# Reading a Nanobody Interface, Edit by Edit

The most distinctive feature of this site is a leucine that offers a binder two things at once: a greasy side chain to cover and a backbone that can take part in hydrogen bonds. It belongs to ribonuclease VapC from Candidatus Bathyarchaeota archaeon, a member of a family known as the toxin halves of bacterial and archaeal toxin-antitoxin pairs.

Target, ribonuclease VapC: MKVVDASIISAFILKEPDWEELANIVSKATTIDHAMKETLNAIWKAYEKGYISREDAETKGKALIRLFDSNLEVIDEAQVIQEAFKIALSKNTTIYDSLYIALAKLTSTKLYTLDKKQAQKSQDIVEVELLK

That leucine is the target's L106. Around it lie greasy V80 and L103, the polar stretch T107, S108 and T109, and a charged rim that includes E73, E83, K86, K91 and K105.

The binder is a nanobody, numbered here straight along its chain rather than by an antibody scheme.

Starting binder: QVQLVEYGGGSVQAGGYLRLSCVASGSTFGIASMGWYRQAPGKERELVASIFSTGAILYADSVKGRFTISRDNAKNTVYLQMNSLKPEDTAVYYCAAVDSSDLGSRYWGQGTQVTVSS

Here is the predicted structure of the unmutated complex.
Amino acid sequence: MKVVDASIISAFILKEPDWEELANIVSKATTIDHAMKETLNAIWKAYEKGYISREDAETKGKALIRLFDSNLEVIDEAQVIQEAFKIALSKNTTIYDSLYIALAKLTSTKLYTLDKKQAQKSQDIVEVELLK
Amino acid sequence: QVQLVEYGGGSVQAGGYLRLSCVASGSTFGIASMGWYRQAPGKERELVASIFSTGAILYADSVKGRFTISRDNAKNTVYLQMNSLKPEDTAVYYCAAVDSSDLGSRYWGQGTQVTVSS
Repeated sequence: MKVVDASIISAFILKEPDWEELANIVSKATTIDHAMKETLNAIWKAYEKGYISREDAETKGKALIRLFDSNLEVIDEAQVIQEAFKIALSKNTTIYDSLYIALAKLTSTKLYTLDKKQAQKSQDIVEVELLK
Repeated sequence: QVQLVEYGGGSVQAGGYLRLSCVASGSTFGIASMGWYRQAPGKERELVASIFSTGAILYADSVKGRFTISRDNAKNTVYLQMNSLKPEDTAVYYCAAVDSSDLGSRYWGQGTQVTVSS
């Protein structure tokens, strides 16, 4: 079991460089439901900047919903929010980043991220894998 | 310091069942989650099931529909009912707990052997 944050899911859905290597990571991972909103916002930004068409953005949105329904074990943020807030206050990090740290902590599983700052903030709390 | 004591390991035939229990004691901050992990020879320790004090439950795909985790919060005890056991379920099963301190301290039991023979 792996915990993935929105950086992993967004890179996979948007087919960022080396996205194929993320397929095995997302296929049996757990995450927080907030990652759906973060990834949809990344899709919307790609559309607004002209990197993808409206039709492609809609297709990626549907793929994201299927990923959440079929491949990801999704935990409601309310289930971890109190522990996330304690982490945020103790480590001076955002509540958003702390949601994924709290999930990894409560399940004693490795946090996977593409975000260097997330890895640096979390590495003394949970086991972390920084992908590049 | 939280201490975890596991009960209920043993040997069974494939298709059989076992029930594990784990009692947590010595908690100062309360327990935020409890769970079961397993390690087969030559493999990394993996999550089997976790239950949060909020009631949320997470299962590994390999045990969904066969294993049931439950928690008695008043006794700080977690249970794992293991049905339809398979030889690939053979491992040392560890109880773990995370306390409700600010960063959540993690504690491990010493493990109990589960052996499923064909």

In the starting model, the binder's F52 covers V80, L103, L106 and T107. Its S33 hydrogen-bonds to the backbone of L106, and its Y37 to the backbone of T107. T54 hydrogen-bonds to Q79, K64 forms a salt bridge with E73, and L103 of the third loop (CDR3) packs against S90 and K91.

Every structure and every verdict below comes from computation, not from a laboratory measurement.

## S50W + D102E

S50, in the second loop (CDR2), packs on the target's T107. D102, in CDR3, sits only loosely near K86, I87 and S90. Would S50W + D102E leave the binder binding the target any differently from the best design so far?

Prediction: Yes, far more weakly. The variant gives no binding pose that can be trusted, so its new contacts are unknown. Tryptophan is much bulkier than serine and may not fit beside T107, but the paired edits can't be separated. The starting design carries forward.

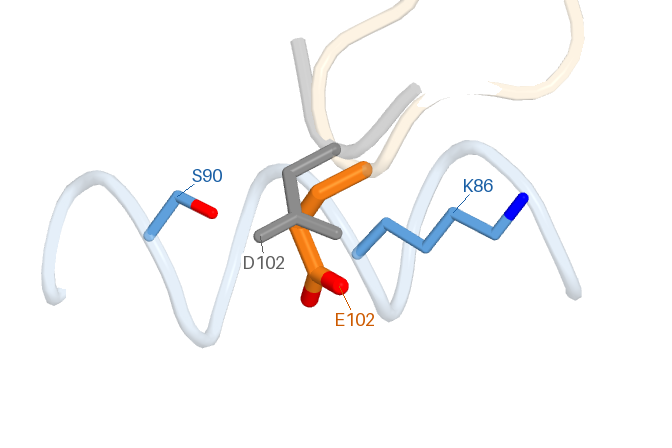
D102E, with the variant laid onto the earlier design's pose, near target residues K86 and S90; old side chain gray, new one orange, target residues blue. In every panel, a dashed line is a polar contact in that particular model; some don't hold up in repeat predictions, and the text doesn't count them.

## S33Y + G104W

S33, in the first loop (CDR1), packs on L106 and hydrogen-bonds to its backbone. G104, in CDR3, makes only slight contact with K105. Does S33Y + G104W strengthen how the binder holds onto the target?

Prediction: No, binding gets much weaker. Again no reliable pose emerges. Two small residues become large aromatic ones, and crowding is a plausible cause, though either edit could be responsible. The starting design stays in place.

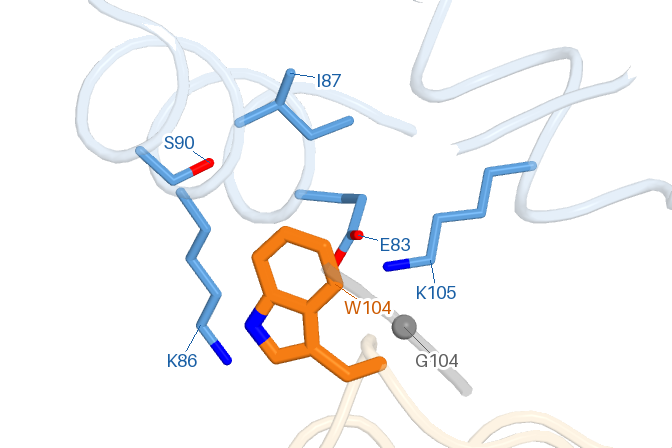
G104W beside target residues E83, K86, I87, S90 and K105.

## S101G + L103I

Both edits are in CDR3. S101 lies loosely near E83 and K86, while L103 packs on S90 and K91. Describe the binding consequence of the S101G + L103I variant.

Prediction: Decline. G101 now sits lightly near K86 and K105. I103 keeps S90 and gains a backbone hydrogen bond to K105, but no longer packs on K91. That lost packing may matter more than the added bond, although the contacts don't settle it. The starting design remains the best so far.

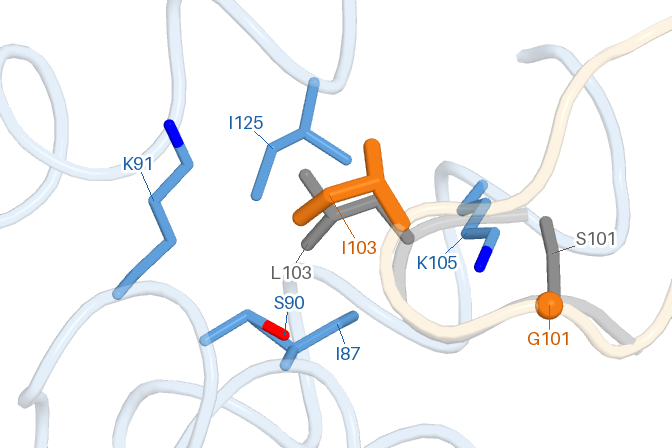
L103I and S101G near target residues I87, S90, K91, K105 and I125.

## L58F

L58, in CDR2, packs on the target's T30 and T107. I'm deciding whether to order the L58F variant of this binder. Does it bind the target better or worse than the best design so far?

Prediction: Worse; binding drops sharply. This edit is alone, so the loss belongs to it, yet no dependable pose shows how it happens. Both side chains are greasy, so the larger phenylalanine ring is the likelier problem. The starting design carries on.

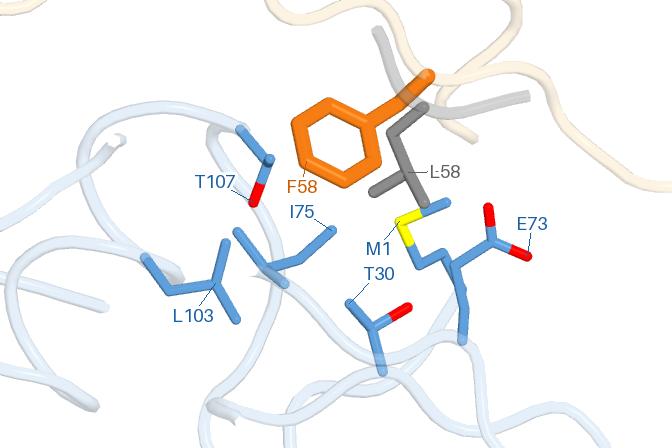
L58F near target residues M1, T30, E73, I75, L103 and T107.

## F29S + G104A

F29, in CDR1, has no steady contact with the target. G104 touches K105 only lightly. Does the F29S + G104A variant bind the target less well than the best design so far?

Prediction: No, it binds better. S29 still makes no steady contact, and A104 lies lightly near D124 and I125. Elsewhere, F52 adds packing on Q79, S100 gains a hydrogen bond to K86, and D102 gains a backbone hydrogen bond to K105, while A32 loses its packing on E83. The new contacts may explain the gain, but neither edit can claim it alone. This variant becomes the best design so far.

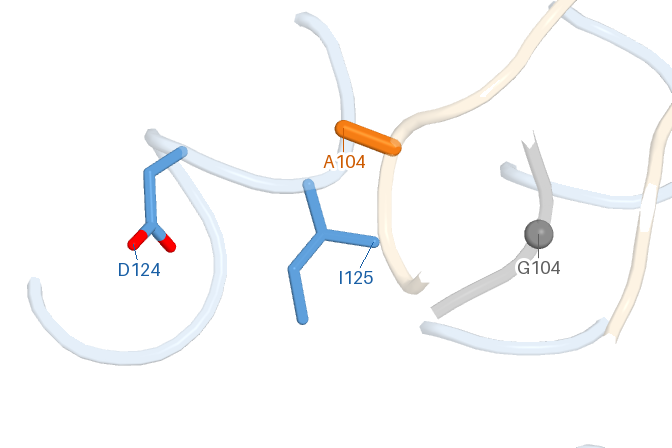
G104A near target residues D124 and I125, with the old binder laid onto the new pose.

## S50H

In the new best design, S50 hydrogen-bonds to the backbone of L106. True or false: the S50H variant binds the target less tightly than the best design so far does.

Prediction: True, it binds far less tightly. H50 keeps that hydrogen bond and even packs on T107, but L58 loses its own packing there. The bulkier histidine may be displacing its neighbor, though the visible contacts hardly account for so large a drop. The F29S + G104A design stays.

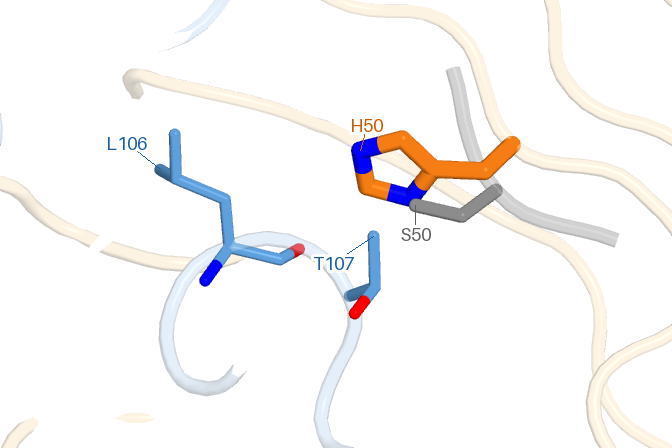
S50H beside target residues L106 and T107.

## L58G + D102G

L58 now packs on M1, E73 and T107, and D102 makes a backbone hydrogen bond to K105. Would L58G + D102G leave the binder binding the target any differently from the best design so far?

Prediction: Yes, far more weakly. No trustworthy pose remains. Glycine at 58 removes a whole greasy side chain, which probably costs packing, but the second glycine clouds the verdict. The best design is unchanged.

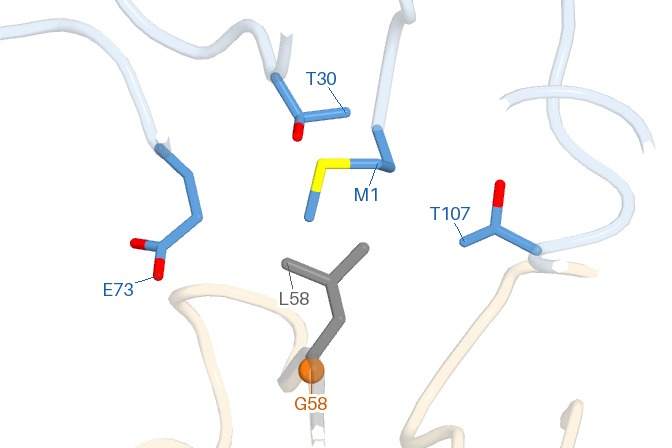
L58G, with the variant laid onto the earlier design's pose, near target residues M1, T30, E73 and T107.

## L103Y

The binder's L103 now packs on I87, S90, K91 and I125, and makes a backbone hydrogen bond to K105. Does L103Y strengthen how the binder holds onto the target?

Prediction: No, binding gets weaker. Y103 keeps only a light touch on K105. F52 also loses Q79, V98 loses L106, and D102 loses its backbone bond to K105. A larger, more polar side chain seems poorly suited to the space leucine fills. The F29S + G104A design carries forward.

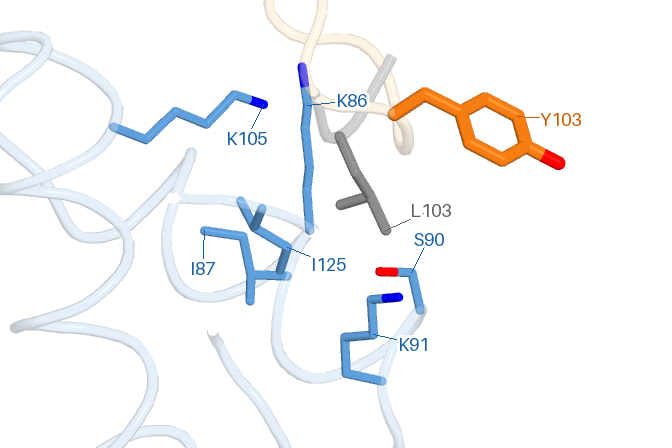
L103Y near target residues K86, I87, S90, K91, K105 and I125.

## F52L

F52 packs on Q79, V80, L103, L106 and T107. Describe the binding consequence of the F52L variant.

Prediction: Decline. L52 reaches only Q79 and L106. T54 gains a hydrogen bond to the backbone of Q79, and A56 a backbone hydrogen bond to Q79, but these don't rescue the variant. Leucine is greasy too, so the likely cost is the lost breadth of the aromatic ring. The best design stands.

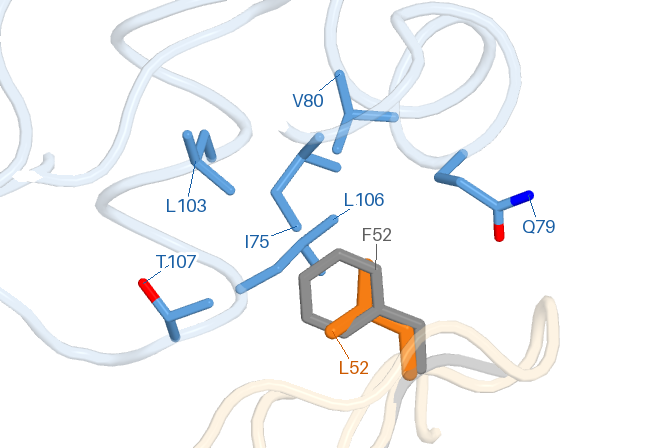
F52L near target residues I75, Q79, V80, L103, L106 and T107.

## D102T + R106Y

D102 makes a backbone hydrogen bond to K105. R106, also in CDR3, packs on S108 and hydrogen-bonds to it. I'm deciding whether to order the D102T + R106Y variant of this binder. Does it bind the target better or worse than the best design so far?

Prediction: Worse; binding drops. T102 keeps the backbone bond. Y106 packs on K105 and S108 and hydrogen-bonds to the backbone of I125, but loses the hydrogen bond to S108. The contacts look like a trade rather than a clear loss, so they don't explain the result. The best design is kept.

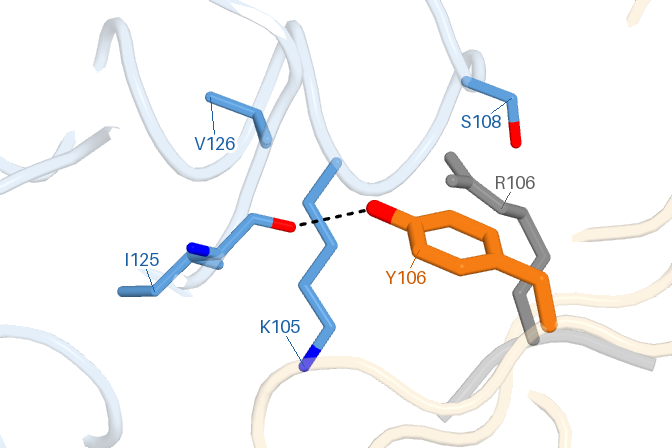
R106Y near target residues K105, S108, I125 and V126.

## F52Y + D102E

F52 still covers Q79, V80, L103, L106 and T107, and D102 still has its backbone bond to K105. Does the F52Y + D102E variant bind the target less well than the best design so far?

Prediction: Yes, far less well. No pose is reliable enough to read. Tyrosine brings a polar hydroxyl to a largely greasy patch, a possible cause, but D102E may contribute. The F29S + G104A design remains.

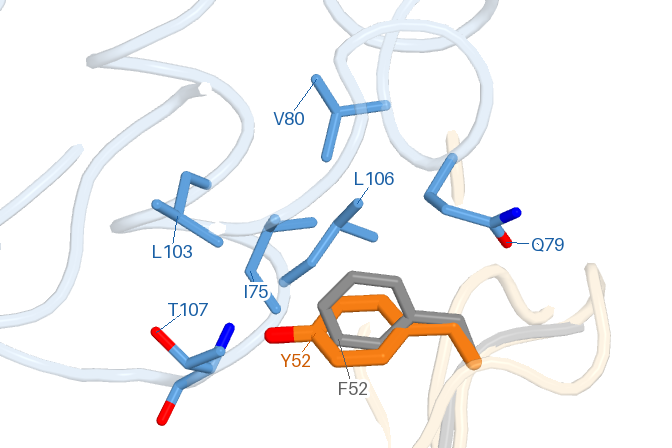
F52Y, with the variant laid onto the earlier design's pose, near target residues I75, Q79, V80, L103, L106 and T107.

## L103F

L103 packs on I87, S90, K91 and I125, with its backbone bonded to K105. True or false: the L103F variant binds the target less tightly than the best design so far does.

Prediction: True, it binds less tightly. F103 holds I87 and K91 but gives up S90, I125 and the backbone bond. Phenylalanine is as greasy as leucine, so its size probably hurts here. The best design is unchanged.

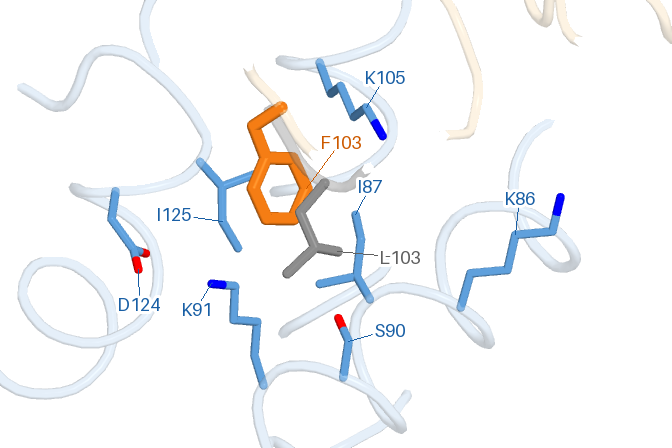
L103F near target residues K86, I87, S90, K91, K105, D124 and I125.

## L58T + Y59F

L58 packs on M1, E73 and T107; its CDR2 neighbor Y59 only grazes M1. Would L58T + Y59F leave the binder binding the target any differently from the best design so far?

Prediction: Yes, more weakly. T58 makes only light contact with M1, E73, I75 and T107, and F59 grazes M1 and E73. The salt bridge between K64 and E73 also disappears. Threonine's smaller, more polar side chain likely packs less well, though Y59F came with it. The best design stays.

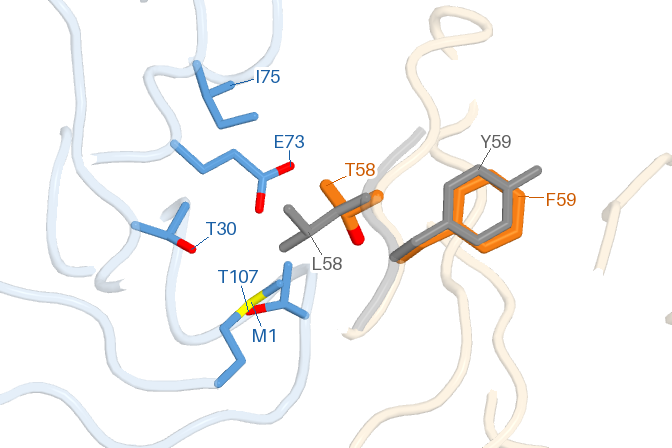
L58T and Y59F near target residues M1, T30, E73, I75 and T107.

## F52W + L58M

F52 and L58 hold the same contacts as before, side by side on the target's surface. Does F52W + L58M strengthen how the binder holds onto the target?

Prediction: No, binding gets much weaker. The pose can't be trusted. Tryptophan may be too large for the place phenylalanine occupies, but the two edits are not isolated. The F29S + G104A design carries forward.

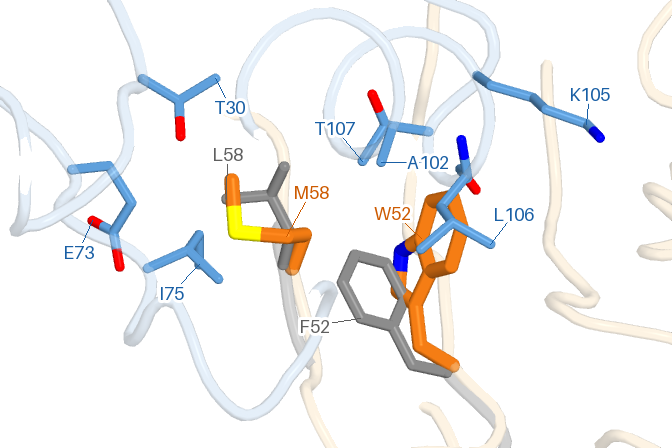
F52W and L58M, with the variant laid onto the earlier design's pose, near target residues T30, E73, I75, A102, K105, L106 and T107.

## A56L

A56, in CDR2, packs on Q79 with a very small side chain. Describe the binding consequence of the A56L variant.

Prediction: Improvement. L56 packs on both I75 and Q79. In exchange, F52 gives up Q79 and L103, and L58 gives up E73. The larger greasy side chain probably gains by covering I75. This variant becomes the best design so far.

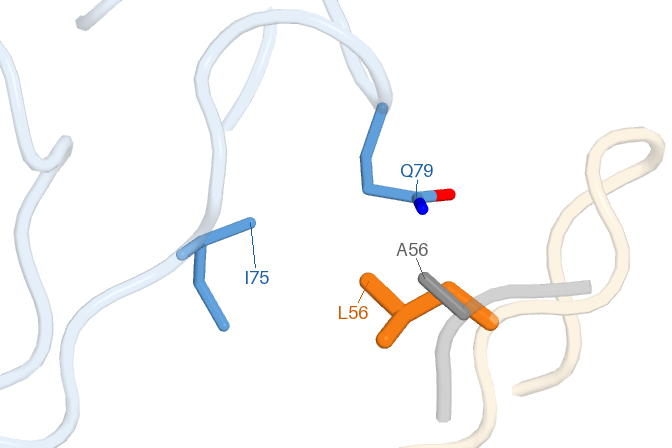
A56L beside target residues I75 and Q79.

## The final design

The overall best is the starting binder with F29S, G104A and A56L, and it is predicted to bind far better than the start.

Final binder: QVQLVEYGGGSVQAGGYLRLSCVASGSTSGIASMGWYRQAPGKERELVASIFSTGLILYADSVKGRFTISRDNAKNTVYLQMNSLKPEDTAVYYCAAVDSSDLASRYWGQGTQVTVSS

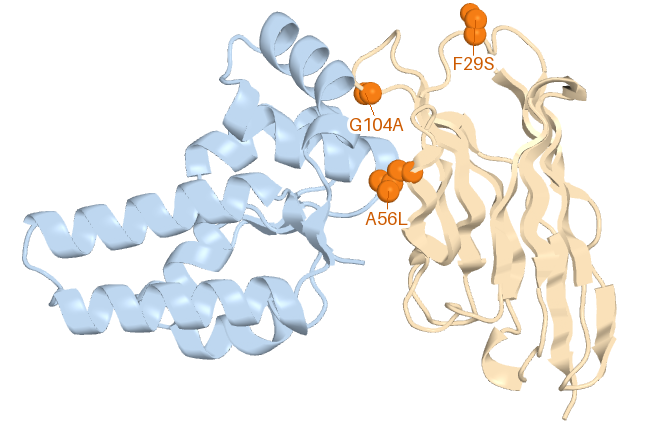
The whole final complex, target pale blue and binder pale orange, with the side chains that differ from the start as orange spheres.

## What this target wants from a binder

The predictions favor a greasy core in CDR2. Position 52 wants phenylalanine: leucine alone is weaker, and tyrosine and tryptophan fail in pairs. Position 58 wants leucine: phenylalanine alone fails badly, while glycine, threonine and methionine lose in company. Position 56 rewards growth from alanine to leucine, which reaches I75.

In CDR3, position 103 favors leucine, since both aromatic replacements weaken binding on their own; isoleucine also loses, but alongside S101G. Arginine at 106 looks worth keeping, with hydrogen bonds to S108 and the backbone of I125 in the final model, though its one replacement was tested in a pair. At 104, alanine is compatible with improvement. At 102, no replacement has helped, but none was tried alone.

Near L106, small serines suit positions 33 and 50. The evidence is firmer at 50, where histidine alone is costly. Y37 adds a hydrogen bond to the backbone of T107 and was never varied.

What to avoid is bulk where the fit is already close, and lost greasy cover over L106 and its neighbors. Size itself is not the enemy: it helps at 56 and hurts at 50, 58 and 103. Nor does keeping a hydrogen bond guarantee a good variant, as S50H shows.